The starting design is a 64-residue minibinder that rests its first and third helices against the probable GTP-binding protein EngB. All the structures and binding outcomes here are computed predictions, not measurements.

Target sequence: MTESPYDDETLEAGRLLFARAATFVMGAAKVEQLPDTSQPEVAFAGRSNVGKSSLINAVVGMKALARASNEPGRTREVNFFNVNGQLHLVDLPGYGWAKASKVTVKKFQNLGRDYLRGRPNLKRAYLLIDARHGLKEVDKEPMDALDVAAVSYQIVLTKADKIKPAELAKVIEATQAGVKKRPAAHPLVLATSSETGFGIAELRAEIMRVCEVTP

Starting design: VYRFFERRLEEDAAWLRENGGPDKAEAWREFVRKLRASGVSDQEFEVRARKEYIEFKRRVLERQ

In silico complex, binder last:
């Protein structure tokens, strides 16, 4: 079993930070609609159906704050949630929809790219990857965009409860190897399960650390 | 606030030292010193330091 890299005090501080209800702030369909940059923020990206909304809800301890869309082209906004008046969680549109038209896919890519380039207060992007599959070809373009924009990102494996611990350890190692040559990627990969709560405390602690806030 | 920044900057220097050698780590520390001395705001300092660190790291990774 891999020990947590955070001590109990840090894990508890993360819990306290997210103990207050998060609130929806807004959805932005265009870069001109983005809220001001006075608070730190972290962003969540991932393939549609990777469990992004479930993970966000688990992090904030709420059932339905973030909502998933399974229809191509439906999620066209960058959604902002405020935590404790101190930081934003930013929900980027999902990628990798096979049904999406070429025009719709380009629109998603442009909004995500413009967001990444225009946010001096973005501390880290969390790129969500399904633990059952690991990195896929469709994930390459988002990682390339983050590397080009010089935006720090960290891989978060989702649905870690769906595979056995020995298998999870191998996926973690393979994923870390897969991003080793990527300059903006954080070297350590986090594993989480929104279903069981596994890894959620560690993710909260990491968000608190990169945003440099305290409860 | 400065405490968290200093730790991050030291962690960045450590990675460069381990993977790119002491000269790369010192070049990074020198960039940071010069940027801090330039008088930019804390937010601008953080953004520029983060982007430049990623470029240092990119160059180290390209040589491996």
């Amino acid at each position: 079993m891999t020990e947590s890299p955070y001590d109990d005090e840090t894990l508890e501080a993360g819990r306290l930070l997210f103990a207050r209800a998060a609130t929806f702030v807004m959805g932005a369909a265009k870069v001109e609609q983005l809220p001001d940059t006075s608070q730190p923020e972290v962003a969540f990206a991932g393939r549609s159906n990777v469990g992004k909304s479930s993970l966000i809800n688990a992090v904030v301890g709420m059932k339905a704050l973030a909502r998933a869309s399974n229809e191509p082209g439906r999620t066209r906004e960058v959604n902002f949630f405020n935590v404790n008046g101190q930081l934003h969680l930013v929900d980027l549109p999902g990628y990798g929809w096979a049904k999406a038209s070429k025009v719709t896919v380009k629109k998603f890519q442009n909004l995500g790219r413009d967001y990444l380039r225009g946010r001096p207060n973005l501390k880290r992007a969390y790129l969500l990857i399904d633990a059952r599959h690991g990195l896929k070809e469709v994930d390459k373009e988002p990682m390339d965009a983050l590397d080009v924009a010089a935006v720090s990102y960290q891989i978060v494996l989702t649905k870690a409860d769906k595979i056995k611990p020995a298998e999870l350890a191998k996926v973690i190692e393979a994923t870390q190897a897969g991003v080793k040559k990527r300059p903006a990627a954080h070297p350590l990969v986090l594993a989480t399960s929104s279903e069981t709560g596994f890894g959620i405390a560690e993710l909260r602690a990491e968000i608190m650390r990169v945003c440099e806030v305290t409860p | 606030v400065y405490r968290f920044f200093e730790r991050r900057l030291e962690e960045d220097a450590a990675w460069l030292r381990e993977n790119g050698g002491p000269d790369k780590a010192e070049a990074w520390r020198e960039f940071v010193r010069k940027l801090r001395a330039s008088g930019v705001s804390d937010q601008e300092f953080e953004v520029r330091a983060r982007k430049e660190y990623i470029e240092f790291k990119r160059r180290v990774l390209e040589r491996q």

Helix 3 supplies most of the contact. Its Q43, E46, V47 and R50 sit by the target's P120 and K123, while K51, I54, K57, R58 and L61 lie along target stretches D147–A150 and K181–A185. On helix 1, F4, F5 and R8 gather around the target's E212. Each trial alters the working design, meaning the best one so far.

In the first trial, L61→E in the binder is expected to lower affinity for the target. The leucine, late in helix 3, rests against the target's K181 and P183, and with glutamate there is no reliable bound arrangement. Despite the nearby lysine, this spot seems to prefer a nonpolar surface to a negative charge. L61 stays.

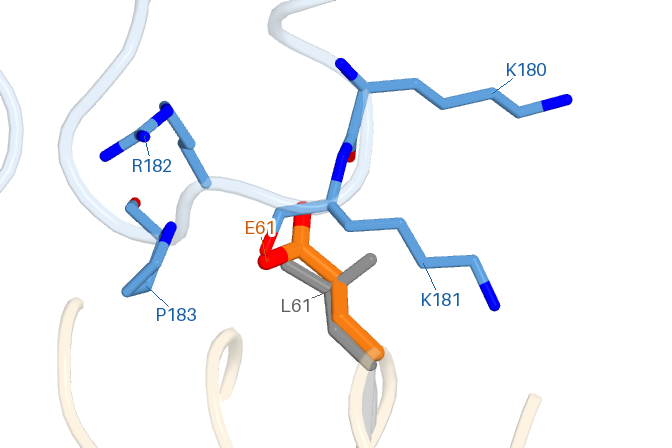
L61→E overlaid on the earlier pose, with the old side chain in gray, the new one in orange and target residues K180 to P183 in blue. Only one of the repeated predictions is pictured each time, with dashes for its possible hydrogen bonds; the text follows the consensus of the predictions, so the two can differ.

After K57→R, the predicted affinity is about the same. Both side chains reach from helix 3 to hydrogen-bond with the backbone of target A185, though arginine gives up the lysine's packing against P183. Either long, positive donor appears to serve, and the working design keeps K57.

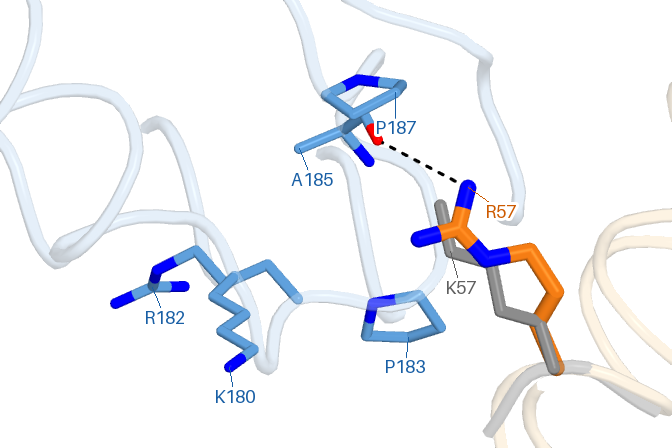
K57→R beside the target's P183 and A185.

For K51→W, the model predicts impaired binding. The lysine, midway along helix 3, donates a hydrogen bond to the backbone of target A149 and leans on A150. The tryptophan variant cannot be placed with confidence, perhaps because a rigid double ring fits poorly where a flexible chain reaches the backbone. The change is dropped.

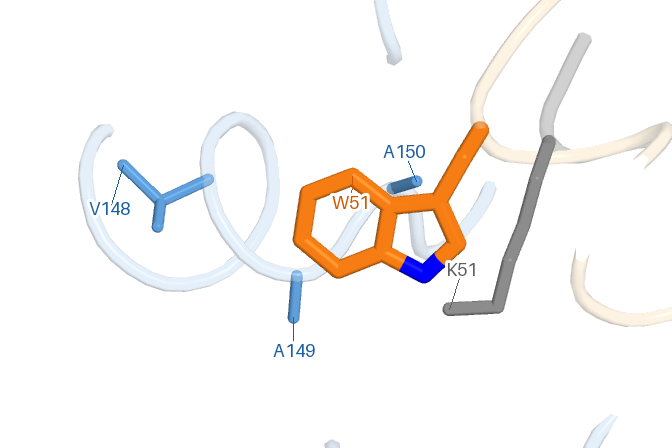
K51→W with target residues V148, A149 and A150.

F4→L in helix 1 is expected to leave affinity essentially intact. Leucine lies against the target's E212 just as phenylalanine does, so this contact apparently needs no aromatic ring. With nothing gained, F4 remains.

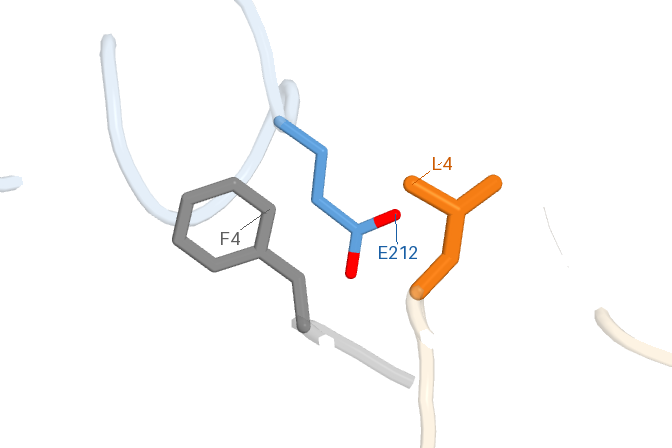
F4→L next to the target's E212.

After R7→E, the computed affinity is higher. The arginine on helix 1 has no lasting partner on the target, whereas glutamate forms a salt bridge with R209. That charge pair probably outweighs the hydrogen bond lost between binder Q43 and the backbone of target T37. E7 joins the working design.

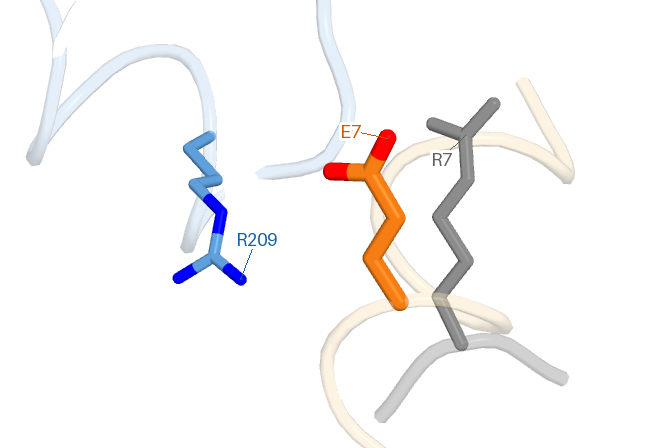
R7→E and the target's R209.

The prediction for L61→D is severely impaired binding. The leucine's contact with target K181 and P183 gives way to a complex too uncertain to interpret. Like glutamate, aspartate puts a charge where hydrocarbon meets a proline ring, which likely explains the loss. The leucine is retained.

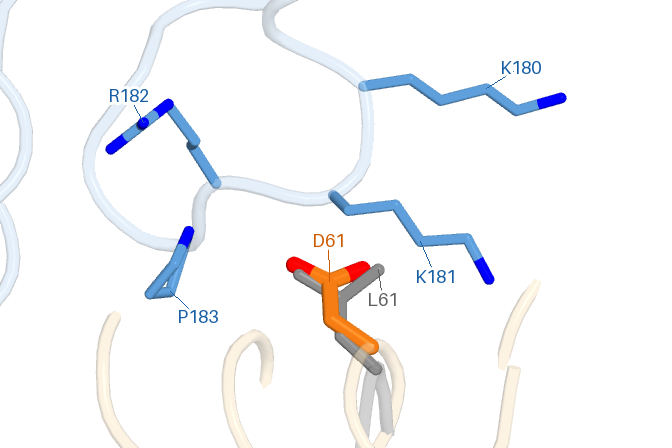
L61→D superimposed on the earlier pose, near target residues K180 to P183.

R58→A is expected to lower affinity sharply. This helix 3 arginine does two jobs, hydrogen-bonding to the backbone of target D147 and lying against P183. Alanine is presumably too small for the packing and has no side-chain donor, and no dependable pose emerges. R58 stays.

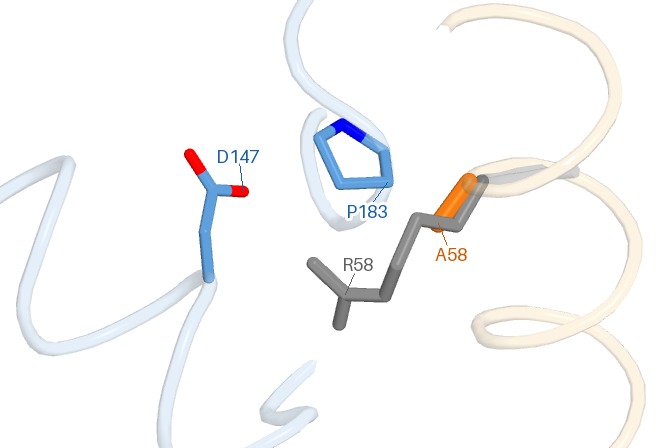
R58→A with the target's D147 and P183.

After E46→R, the modelled affinity is higher. The helix 3 glutamate packs and pairs with target K123, while arginine switches both interactions to target E212. There are costs: binder R8 loses its own bridge to E212 and sits near the target's positive R124, and binder R50 loses hydrogen bonds to the backbone of target P120 and L122. The new pairing seems to be worth more, and R46 is carried forward.

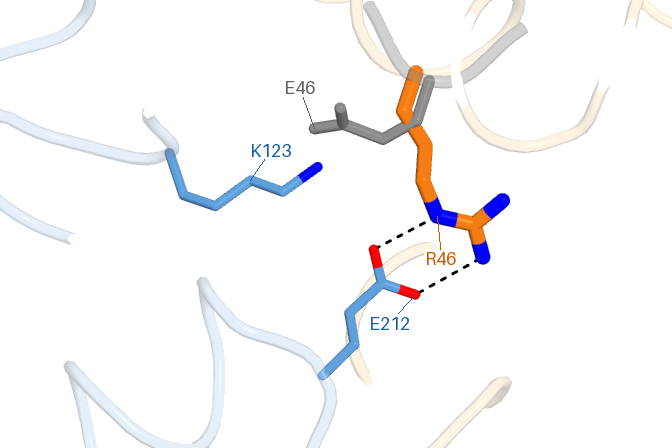
E46→R with target residues K123 and E212.

For R8→Q, the model predicts improved binding. By now this helix 1 arginine touches target R209 and V210, with its charge close to those of R124 and R209. Neutral glutamine hydrogen-bonds to the R209 backbone instead, plausibly easing repulsion while adding a directed contact. Binder V1 slips away from target E212, but Q8 enters the working design.

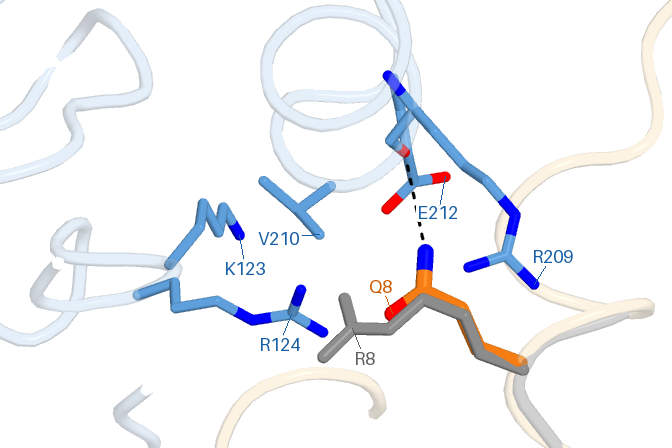
R8→Q among the target's K123, R124, R209, V210 and E212.

F4→D is expected to weaken binding greatly. In the working design, the ring nestles against target M208, R209, E212 and T214, and the aspartate variant finds no convincing placement. Since leucine is tolerated in the earlier trial, the likely problem is lost hydrophobic bulk, along with a negative charge beside E212. F4 is kept.

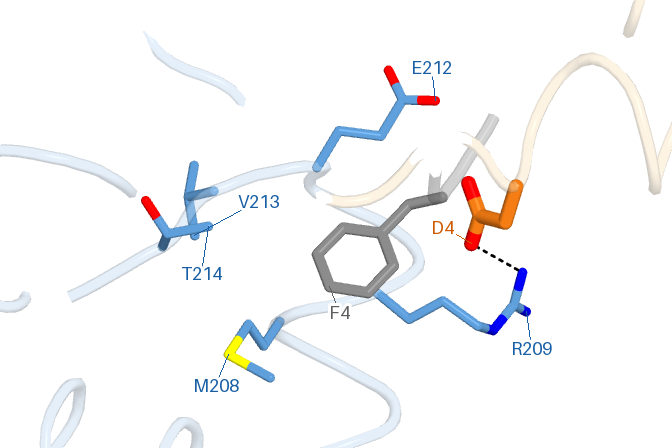
F4→D with target residues M208, R209 and E212 to T214.

After E11→A, the predicted affinity is lower. The glutamate gives helix 1 a second salt bridge to target R209, while alanine makes no stable contact. Nearby, binder Q8 loses its hydrogen bond, F5 leaves target E212, and F4 trades target M208 for V210. E11 may help hold the whole helix in position, and it stays.

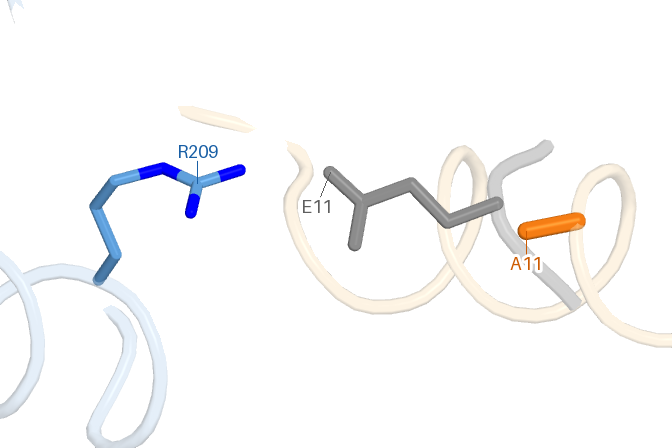
E11→A beside the target's R209.

The computed result for K57→W is much poorer binding. The lysine now hydrogen-bonds to the backbone of both target P183 and A185 and rests on the proline. Tryptophan leaves the binder's position unresolved. Unlike arginine, it probably lacks the flexible reach to bring a donor to these carbonyls, and the change is set aside.

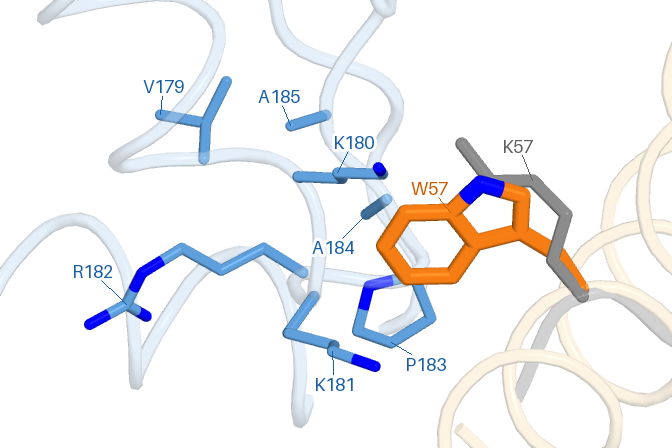
K57→W laid onto the earlier pose, alongside target residues V179 to A185.

Q64→D, at the binder's C-terminus, is expected to leave affinity about where it is. Glutamine only grazes target K181, and aspartate forms a salt bridge with it. A charge pair on a loose chain end may add little because water competes for both partners. Q64 remains.

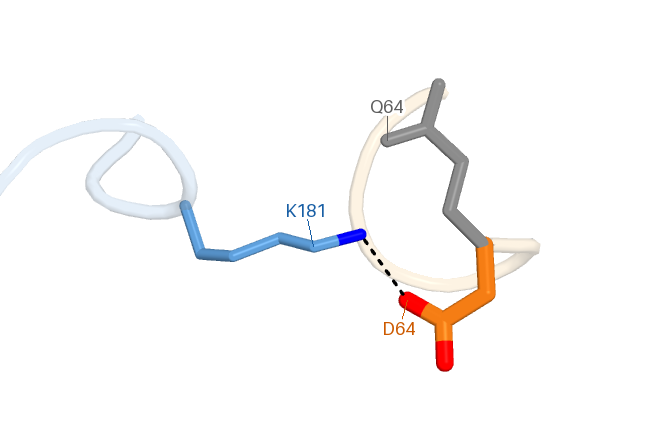
Q64→D and the target's K181.

After V47→E, the modelled affinity is lower. Both side chains sit against target P120 from helix 3, and binder R50 comes near the like-charged target K123 in the variant. That repulsion may contribute, and a carboxylate is probably a poorer neighbor for proline than valine's methyl groups. V47 is retained.

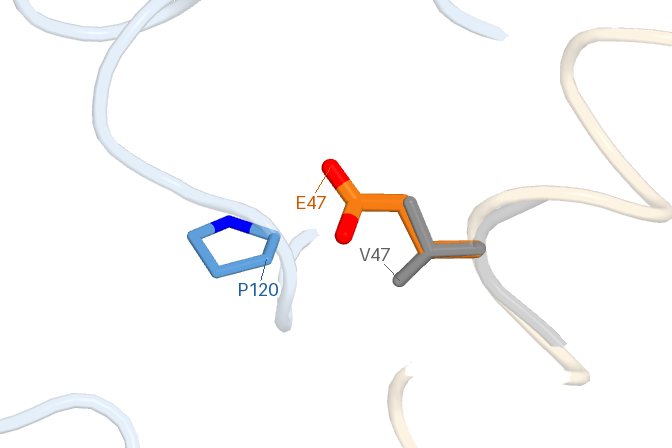
V47→E next to the target's P120.

For Y2→S, the model predicts essentially unaltered binding. Tyrosine, in the binder's opening loop, lies on target T214. Serine instead contacts and hydrogen-bonds with target E212, partly through its backbone, while binder R46 ends up near target K123, another positive charge. The gains and losses may cancel, and Y2 stays.

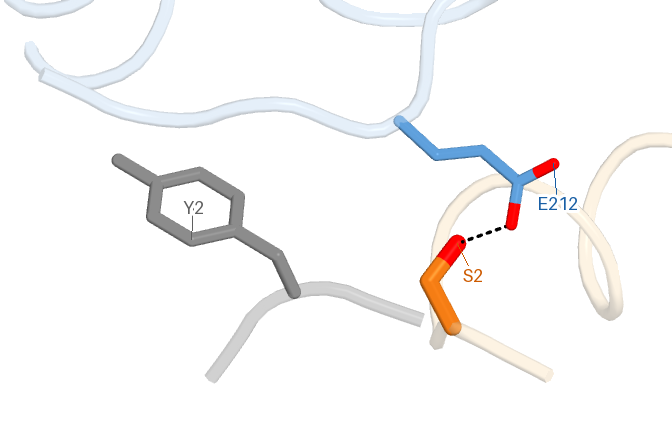
Y2→S near the target's E212, with the old binder laid onto the new pose.

L61→E, tried again on the current working design, is expected to lower affinity steeply. Leucine still covers target K181 and P183, and glutamate again yields no trustworthy pose. The changes adopted elsewhere apparently cannot replace this nonpolar contact, so L61 is kept.

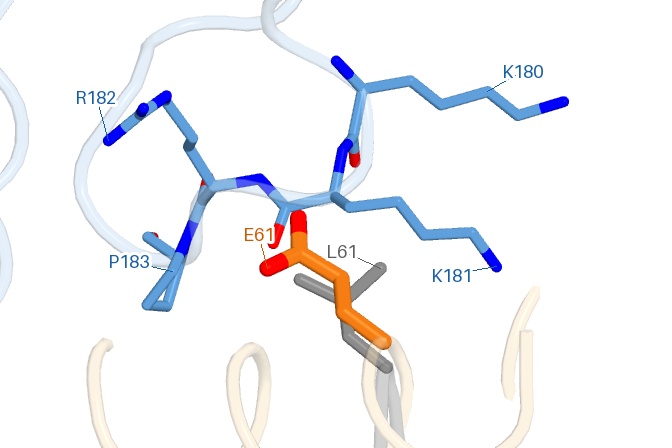
L61→E overlaid on the working design's pose, with target residues K180 to P183.

The best design overall carries R7→E, E46→R and R8→Q. Its predicted binding is far better than the starting design's, and its interface is modelled with confidence.

Final design: VYRFFEEQLEEDAAWLRENGGPDKAEAWREFVRKLRASGVSDQEFRVRARKEYIEFKRRVLERQ

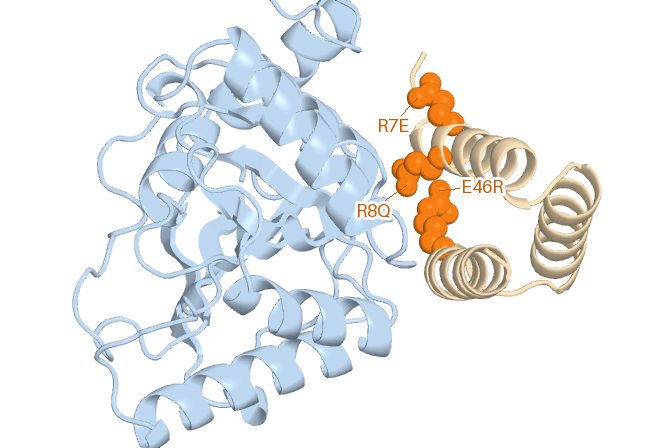
The final complex, with the target in pale blue, the binder in pale orange and the changed side chains E7, Q8 and R46 as orange spheres.

On this target, the predictions favor a binder whose charges match R209 and E212. That means glutamates at binder positions 7 and 11 for target R209, arginine at 46 for target E212, and a neutral hydrogen-bond donor at 8, where positive charges crowd together. Position 4 does best with a hydrophobic side chain such as phenylalanine.

Further along helix 3, they favor long, flexible donors at 51, 57 and 58 to reach the target's backbone, and nonpolar side chains at 47 and 61 to cover target P120 and P183. Binder I54 also packs in this region, though no trial tests it. The predictions argue against acids at 4, 47 and 61, tryptophan at 51 and 57, and trimming 11 or 58 to alanine. New polar contacts at the chain ends, at 2 and 64, bring no clear predicted gain.